# Minibinder mutations against a Cytophagales PepSY-like protein

The target is a putative beta-lactamase-inhibitor-like PepSY-like domain-containing protein from Cytophagales.

Target sequence: MKRNTASLTTLAIALSTVVFAQRLAADKVPAAIKQAFAKAYPTAKAVKWDKEGKDYEASFEQGEDELSVVFDEKGQVLETEKEIKFSELPAAVQQALKGKKVKEAAIIMKGGKTMYEAEVGGKDLMFDSEGKPIK

Starting binder: QSTREKIRAYLQQVRERFGEEPYRELRGLVRAIRRRRRRGRSTEALIDRLTAAALRIQQEHGQPPQWAFDLVILVNQQ

All structures and binding effects here are computed rather than measured, so they may be mistaken.

## Helix 2 and helix 4

R34→K, in the binder's helix 2, is predicted to be harmless. The arginine forms a salt bridge with target E104, while the lysine pairs with target E117 and D124, and binder R4 also lets go of E104. The new pairings may offset the lost ones. The starting design remains the baseline.

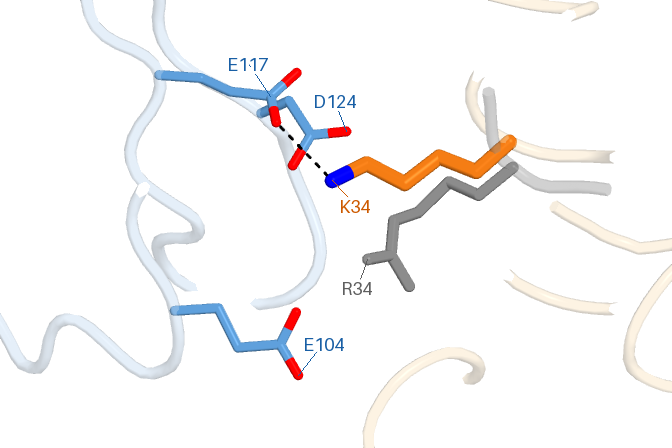
R34→K near target E104, E117 and D124, with the old side chain in gray, the new one in orange and target residues in blue. Dashes in these pictures mark polar contacts in a single prediction; only those that persist from model to model count as bonds in the text.

Q66→A, in helix 4, leaves predicted affinity about the same. Neither side chain holds a steady contact with the target, so shortening it presumably costs the interface little. The baseline keeps Q66.

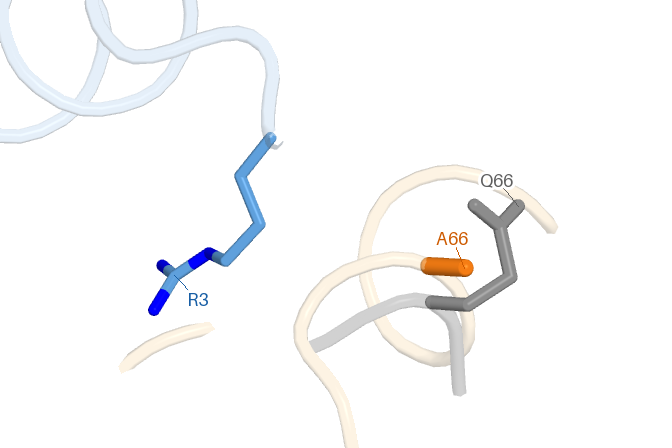
Q66→A, shown with target R3.

Back on helix 2, R36→F is predicted to impair binding. The arginine lies against target E52 and forms salt bridges with E52 and E57. Phenylalanine keeps the packing but has no charge to offer these acids. Nearby, binder R38 loses its contact with target I108, and binder R41 its hydrogen bond to the E52 backbone. Bulk alone seems a poor substitute, and R36 stays.

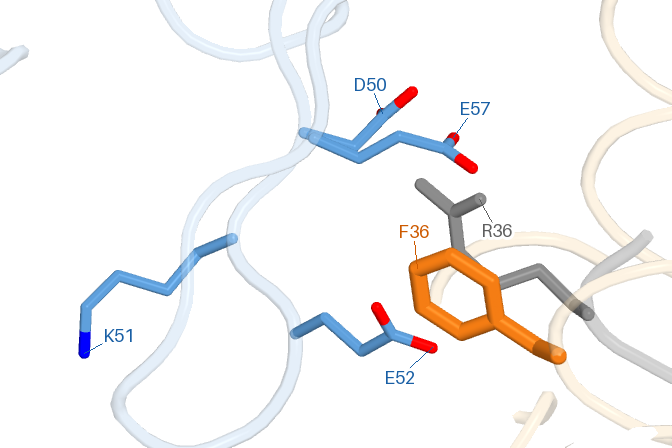
R36→F beside target D50, K51, E52 and E57.

With R27→E, also on helix 2, predicted affinity decreases sharply. Salt bridges to target E66 and E83 give way to a carboxylate sitting close to target E66 and E104. Turning attraction into repulsion is the likely cause, and the mutant is dropped.

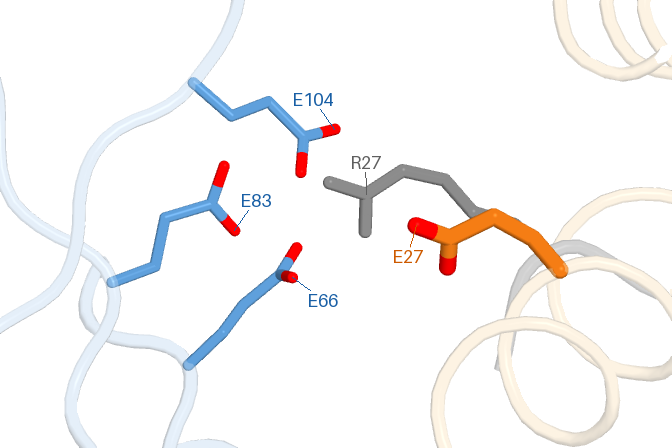
R27→E with target E66, E83 and E104.

## Helix 3 and the target's N-terminal segment

D48→Q, in helix 3, is predicted to be helpful, and this mutant becomes the baseline. Neither residue touches the target steadily, and binder R34 even loses its salt bridge to target E104, so the contacts don't explain the gain. One possibility is that shedding a negative charge suits a binder facing such an acidic surface.

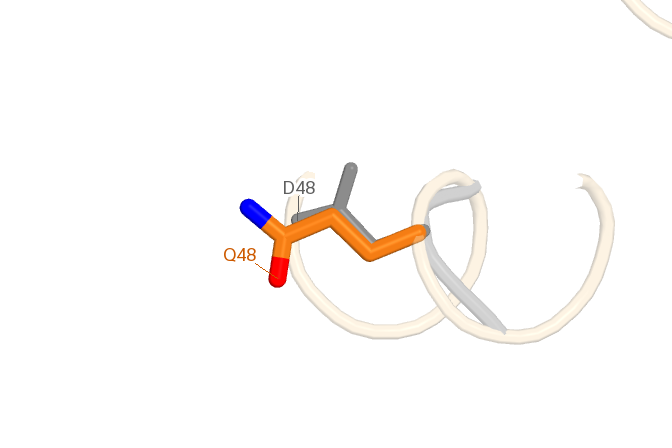
D48→Q, with the old binder laid onto the new pose and no target residue close enough to draw.

Predicted affinity increases again when R49→Q is added next door. The arginine forms a salt bridge with target D50, whereas the glutamine rests against target A21, Q22 and R23 and hydrogen bonds to the Q22 backbone. A neutral amide may fit this loop better, since it can bond to the main chain without bringing a positive charge near R23. The baseline now carries both Q48 and Q49.

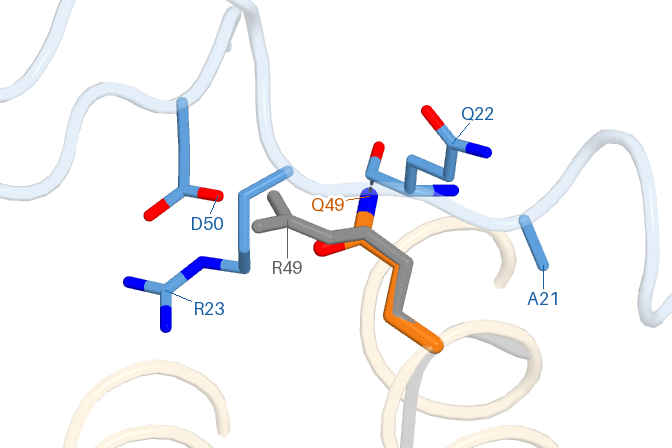
R49→Q with target A21, Q22, R23 and D50, the old binder laid onto the new pose.

One turn along the helix, A52→M is predicted to be harmless. Alanine touches V18 in a target helix, and the longer methionine reaches target A14 as well. The extra nonpolar contact brings no clear predicted benefit, so the baseline keeps alanine.

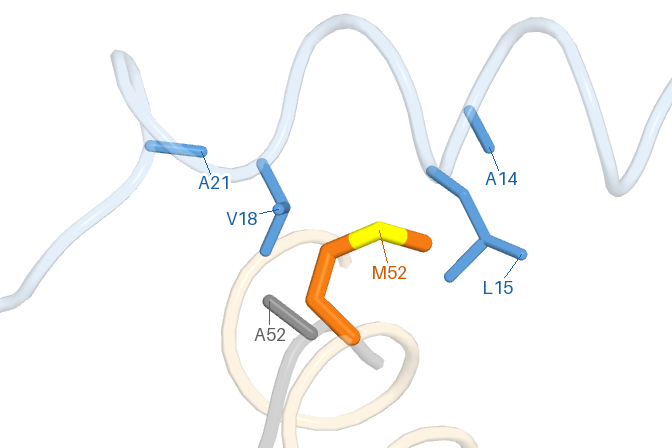
A52→M alongside target A14, L15, V18 and A21.

## Around target E104, E117 and E119

On the Q48/Q49 baseline, R34→K again makes little difference to predicted affinity. Here the arginine only grazes target D124. Lysine forms salt bridges with target E117 and D124, while binder R4 once more loses target E104. This looks like another even trade, and it isn't carried forward.

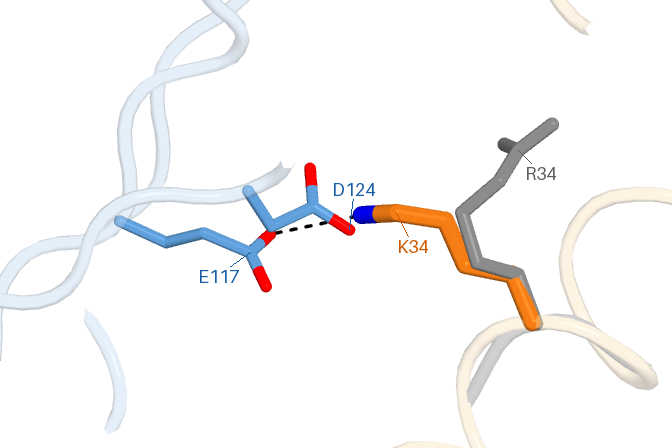
R34→K near target E117 and D124.

R8→Y, in helix 1, is predicted to be very harmful. The arginine forms salt bridges with target E104 and E119, despite lying against the positively charged target K103. Tyrosine packs against K103 and E119 and hydrogen bonds to E119, but cannot make an ion pair. The binder's R4 also loses target E104, and its A52 leaves target V18.

Binder R27, R31 and R34 gain salt bridges to target E83, E81 and E104, respectively, but these apparently don't make up for the missing charge at position 8. R8 stays.

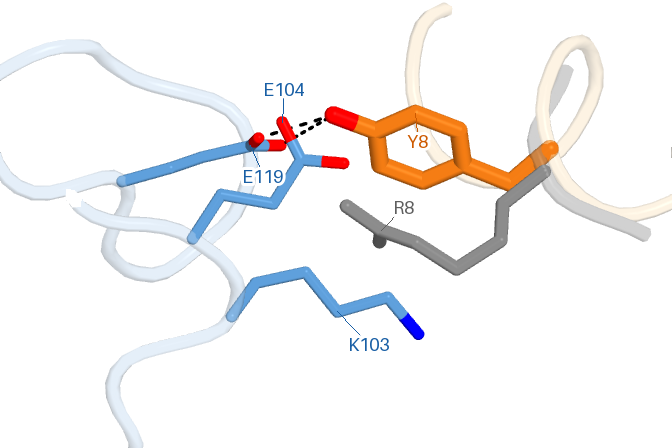
R8→Y with target K103, E104 and E119.

## Helix 3 and the loop leading into it

E60→T, toward the end of helix 3, is predicted to be harmless and isn't kept. Neither residue has a lasting contact with the target. This mutation removes a negative charge just as D48→Q does, which suggests that a more positive binder is not enough in itself.

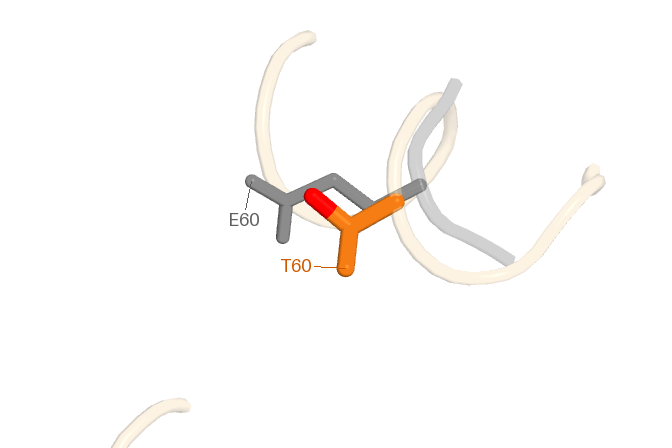
E60→T, with no target residue close enough to draw.

In the loop between helices 2 and 3, R41→Q is predicted to impair binding severely. The arginine lies along target E52, hydrogen bonds to its backbone and forms a salt bridge with target D55. Glutamine retains only the packing. Binder R39 also stops packing against target E79, although binder R27 gains a salt bridge to target E83. Arginine's reach and charge probably both matter here, and the baseline keeps it.

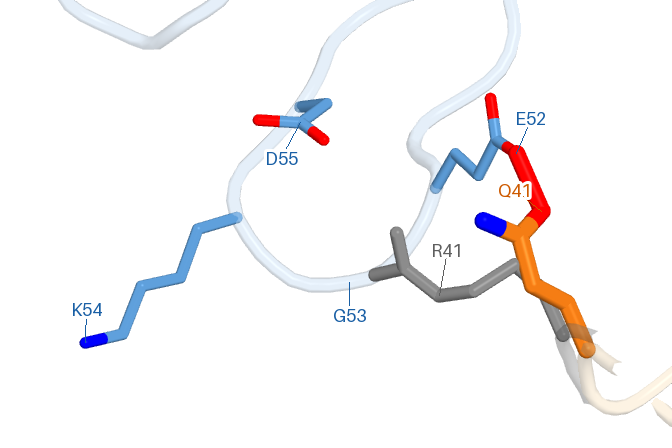
R41→Q beside target E52, G53, K54 and D55.

Predicted affinity decreases with Q49→E. Glutamate keeps the glutamine's contacts with target A21, Q22 and R23 and adds a hydrogen bond to the R23 backbone, while binder A52 loses target V18. The local contacts hardly explain the drop, though a charge near target D50, or the cost of stripping water from a carboxylate, might. Q49 stays.

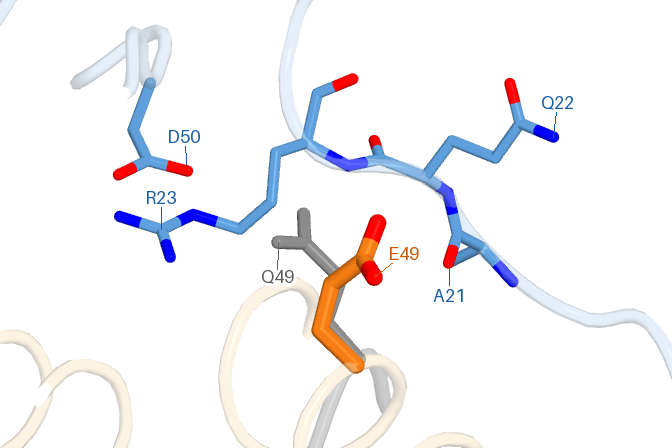
Q49→E with target A21, Q22, R23 and D50.

## Helix 2 and the target's sheet

R35→E is predicted to be very harmful, and the mutant is discarded. The arginine forms a salt bridge with target E57, hydrogen bonds to S59 and S68, and rests on S68 and E81, all in the target's strands. With glutamate, no reliable bound arrangement emerges, so its contacts can't be described. Repulsion from the surrounding acids is a plausible reason.

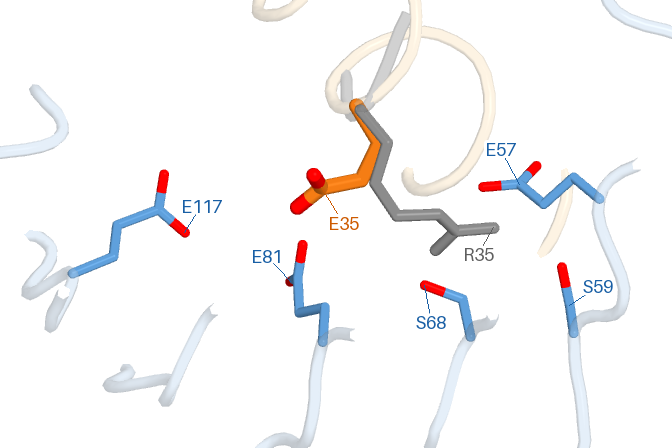
R35→E laid onto the baseline's pose, with target E57, S59, S68, E81 and E117.

L29→Y, elsewhere on helix 2, is predicted to impair binding. Both side chains lie against target R23, so the contacts leave the result unexplained. The larger, more polar ring might fit less comfortably, and the baseline keeps leucine.

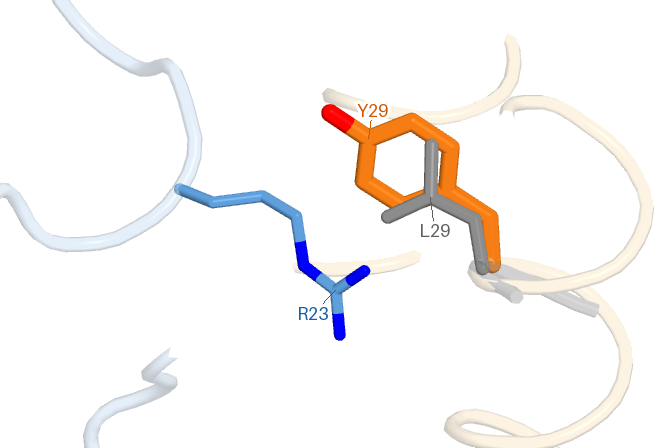
L29→Y next to target R23.

## Helix 3 by target V18 and D50

A52→I has no clear effect on predicted affinity and isn't adopted. The contact moves from target V18 to T17 and A21, while binder Q49 loses its hold on A21. Together with the methionine mutant, this suggests that position 52 accepts larger nonpolar side chains without rewarding them.

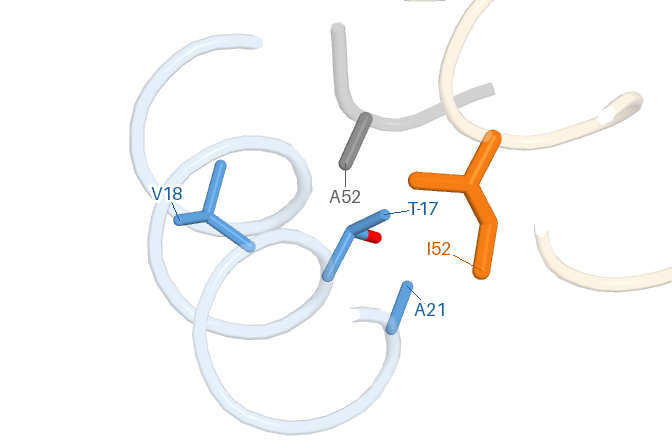
A52→I with target T17, V18 and A21.

Predicted affinity decreases steeply with L46→E. Leucine packs against target D50, whereas glutamate loses that contact and only brushes target K51, perhaps because D50 repels it. The changes spread: binder R38 loses its salt bridge to target E117, binder R39 shifts its packing from target E79 to E52, and binder R41 swaps its backbone hydrogen bond to E52 for a salt bridge. Binder R27 gains target E83, apparently to little avail. L46 stays.

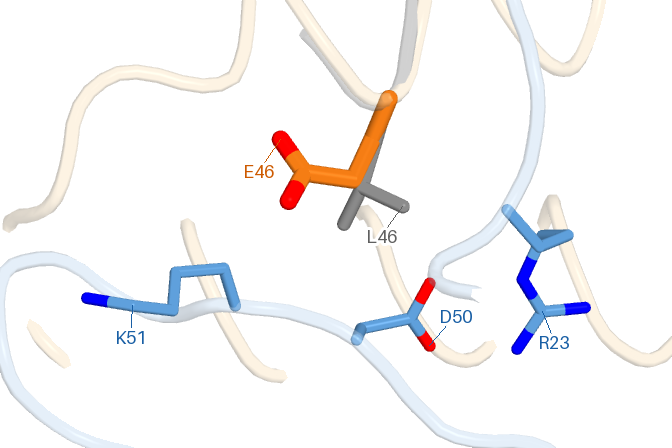
L46→E near target R23, D50 and K51.

## Helices 1 and 2 at the acidic patches

R8→N is predicted to impair binding badly and is dropped. The short, neutral asparagine only skims target E119, giving up the salt bridges to E104 and E119 and the packing against K103. Binder R4 again loses target E104, while binder R27 gains target E83. Since tyrosine and asparagine both fare poorly, a positive charge with long reach seems to be what counts, even beside K103.

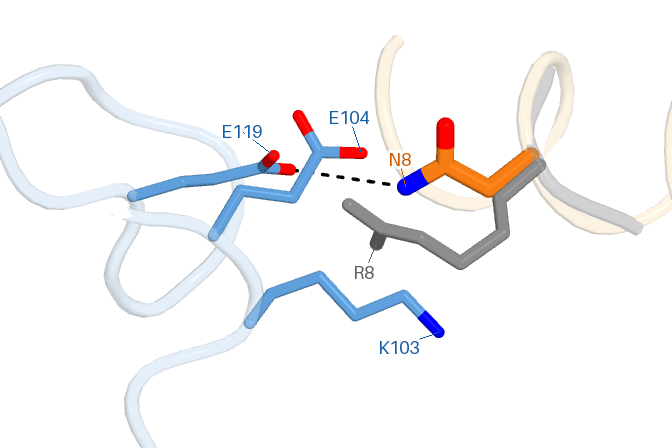
R8→N with target K103, E104 and E119.

R36→K is predicted to be very harmful, even though it preserves the charge. Lysine keeps the salt bridge to target E52 and adds a hydrogen bond to the target K51 backbone, but loses E57 and the packing against E52. Binder R35 loses its hydrogen bond to target S68, and binder R39 and R41 rearrange around E52 as they do with L46→E.

Both phenylalanine and lysine lose the link to E57 and disturb R41. Arginine's broad guanidinium group may be needed to span E52 and E57 and keep its neighbors in place, so R36 stays.

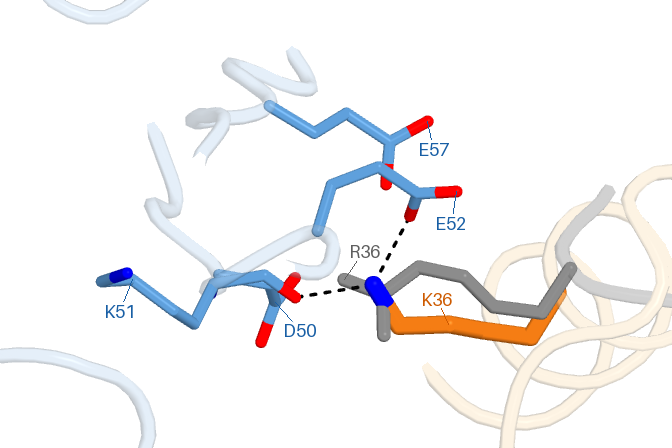
R36→K beside target D50, K51, E52 and E57.

## What this target wants from a binder

The best design overall carries D48→Q and R49→Q. Its predicted binding is much better than that of the starting design, and its interface is modelled with confidence.

Final binder: QSTREKIRAYLQQVRERFGEEPYRELRGLVRAIRRRRRRGRSTEALIQQLTAAALRIQQEHGQPPQWAFDLVILVNQQ

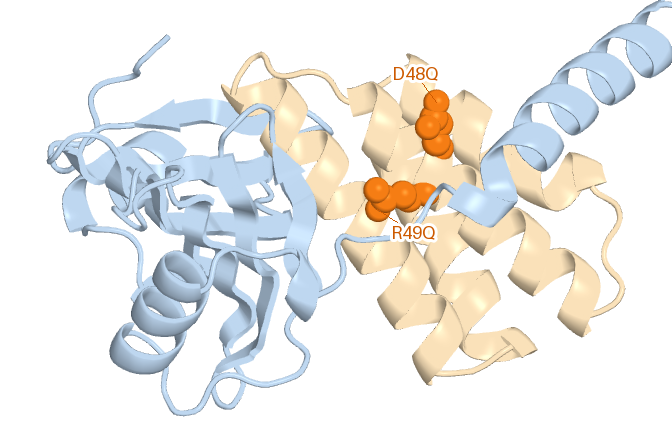
The whole final complex, with the target in pale blue, the binder in pale orange and the side chains that differ from the start as orange spheres.

The predictions favor arginines aimed at the target's acidic surface. Binder R8 pairs with target E104 and E119, R27 with E66, R35 with E57 beside S59 and S68, R36 with E52 and E57, and R41 with D55 and the E52 backbone. Every replacement tried at these positions lowers predicted affinity. Binder R4, R31, R38 and R39 also form salt bridges, but their importance is untested.

Near the target's A21–R23 loop and D50, the predictions favor uncharged side chains: glutamine at binder position 49 and leucine at 29 and 46. Glutamine is also preferred to aspartate at 48, without a steady contact. Binder positions 34, 52, 60 and 66 tolerate the replacements tried, with no clear gain.

The changes to avoid, by these predictions, are glutamate at binder positions 27, 35, 46 or 49, tyrosine at 29, and neutral replacements for the arginines at 8, 36 and 41. Lysine is not automatically a safe stand-in for arginine either: it is predicted to be harmless at 34 but very harmful at 36.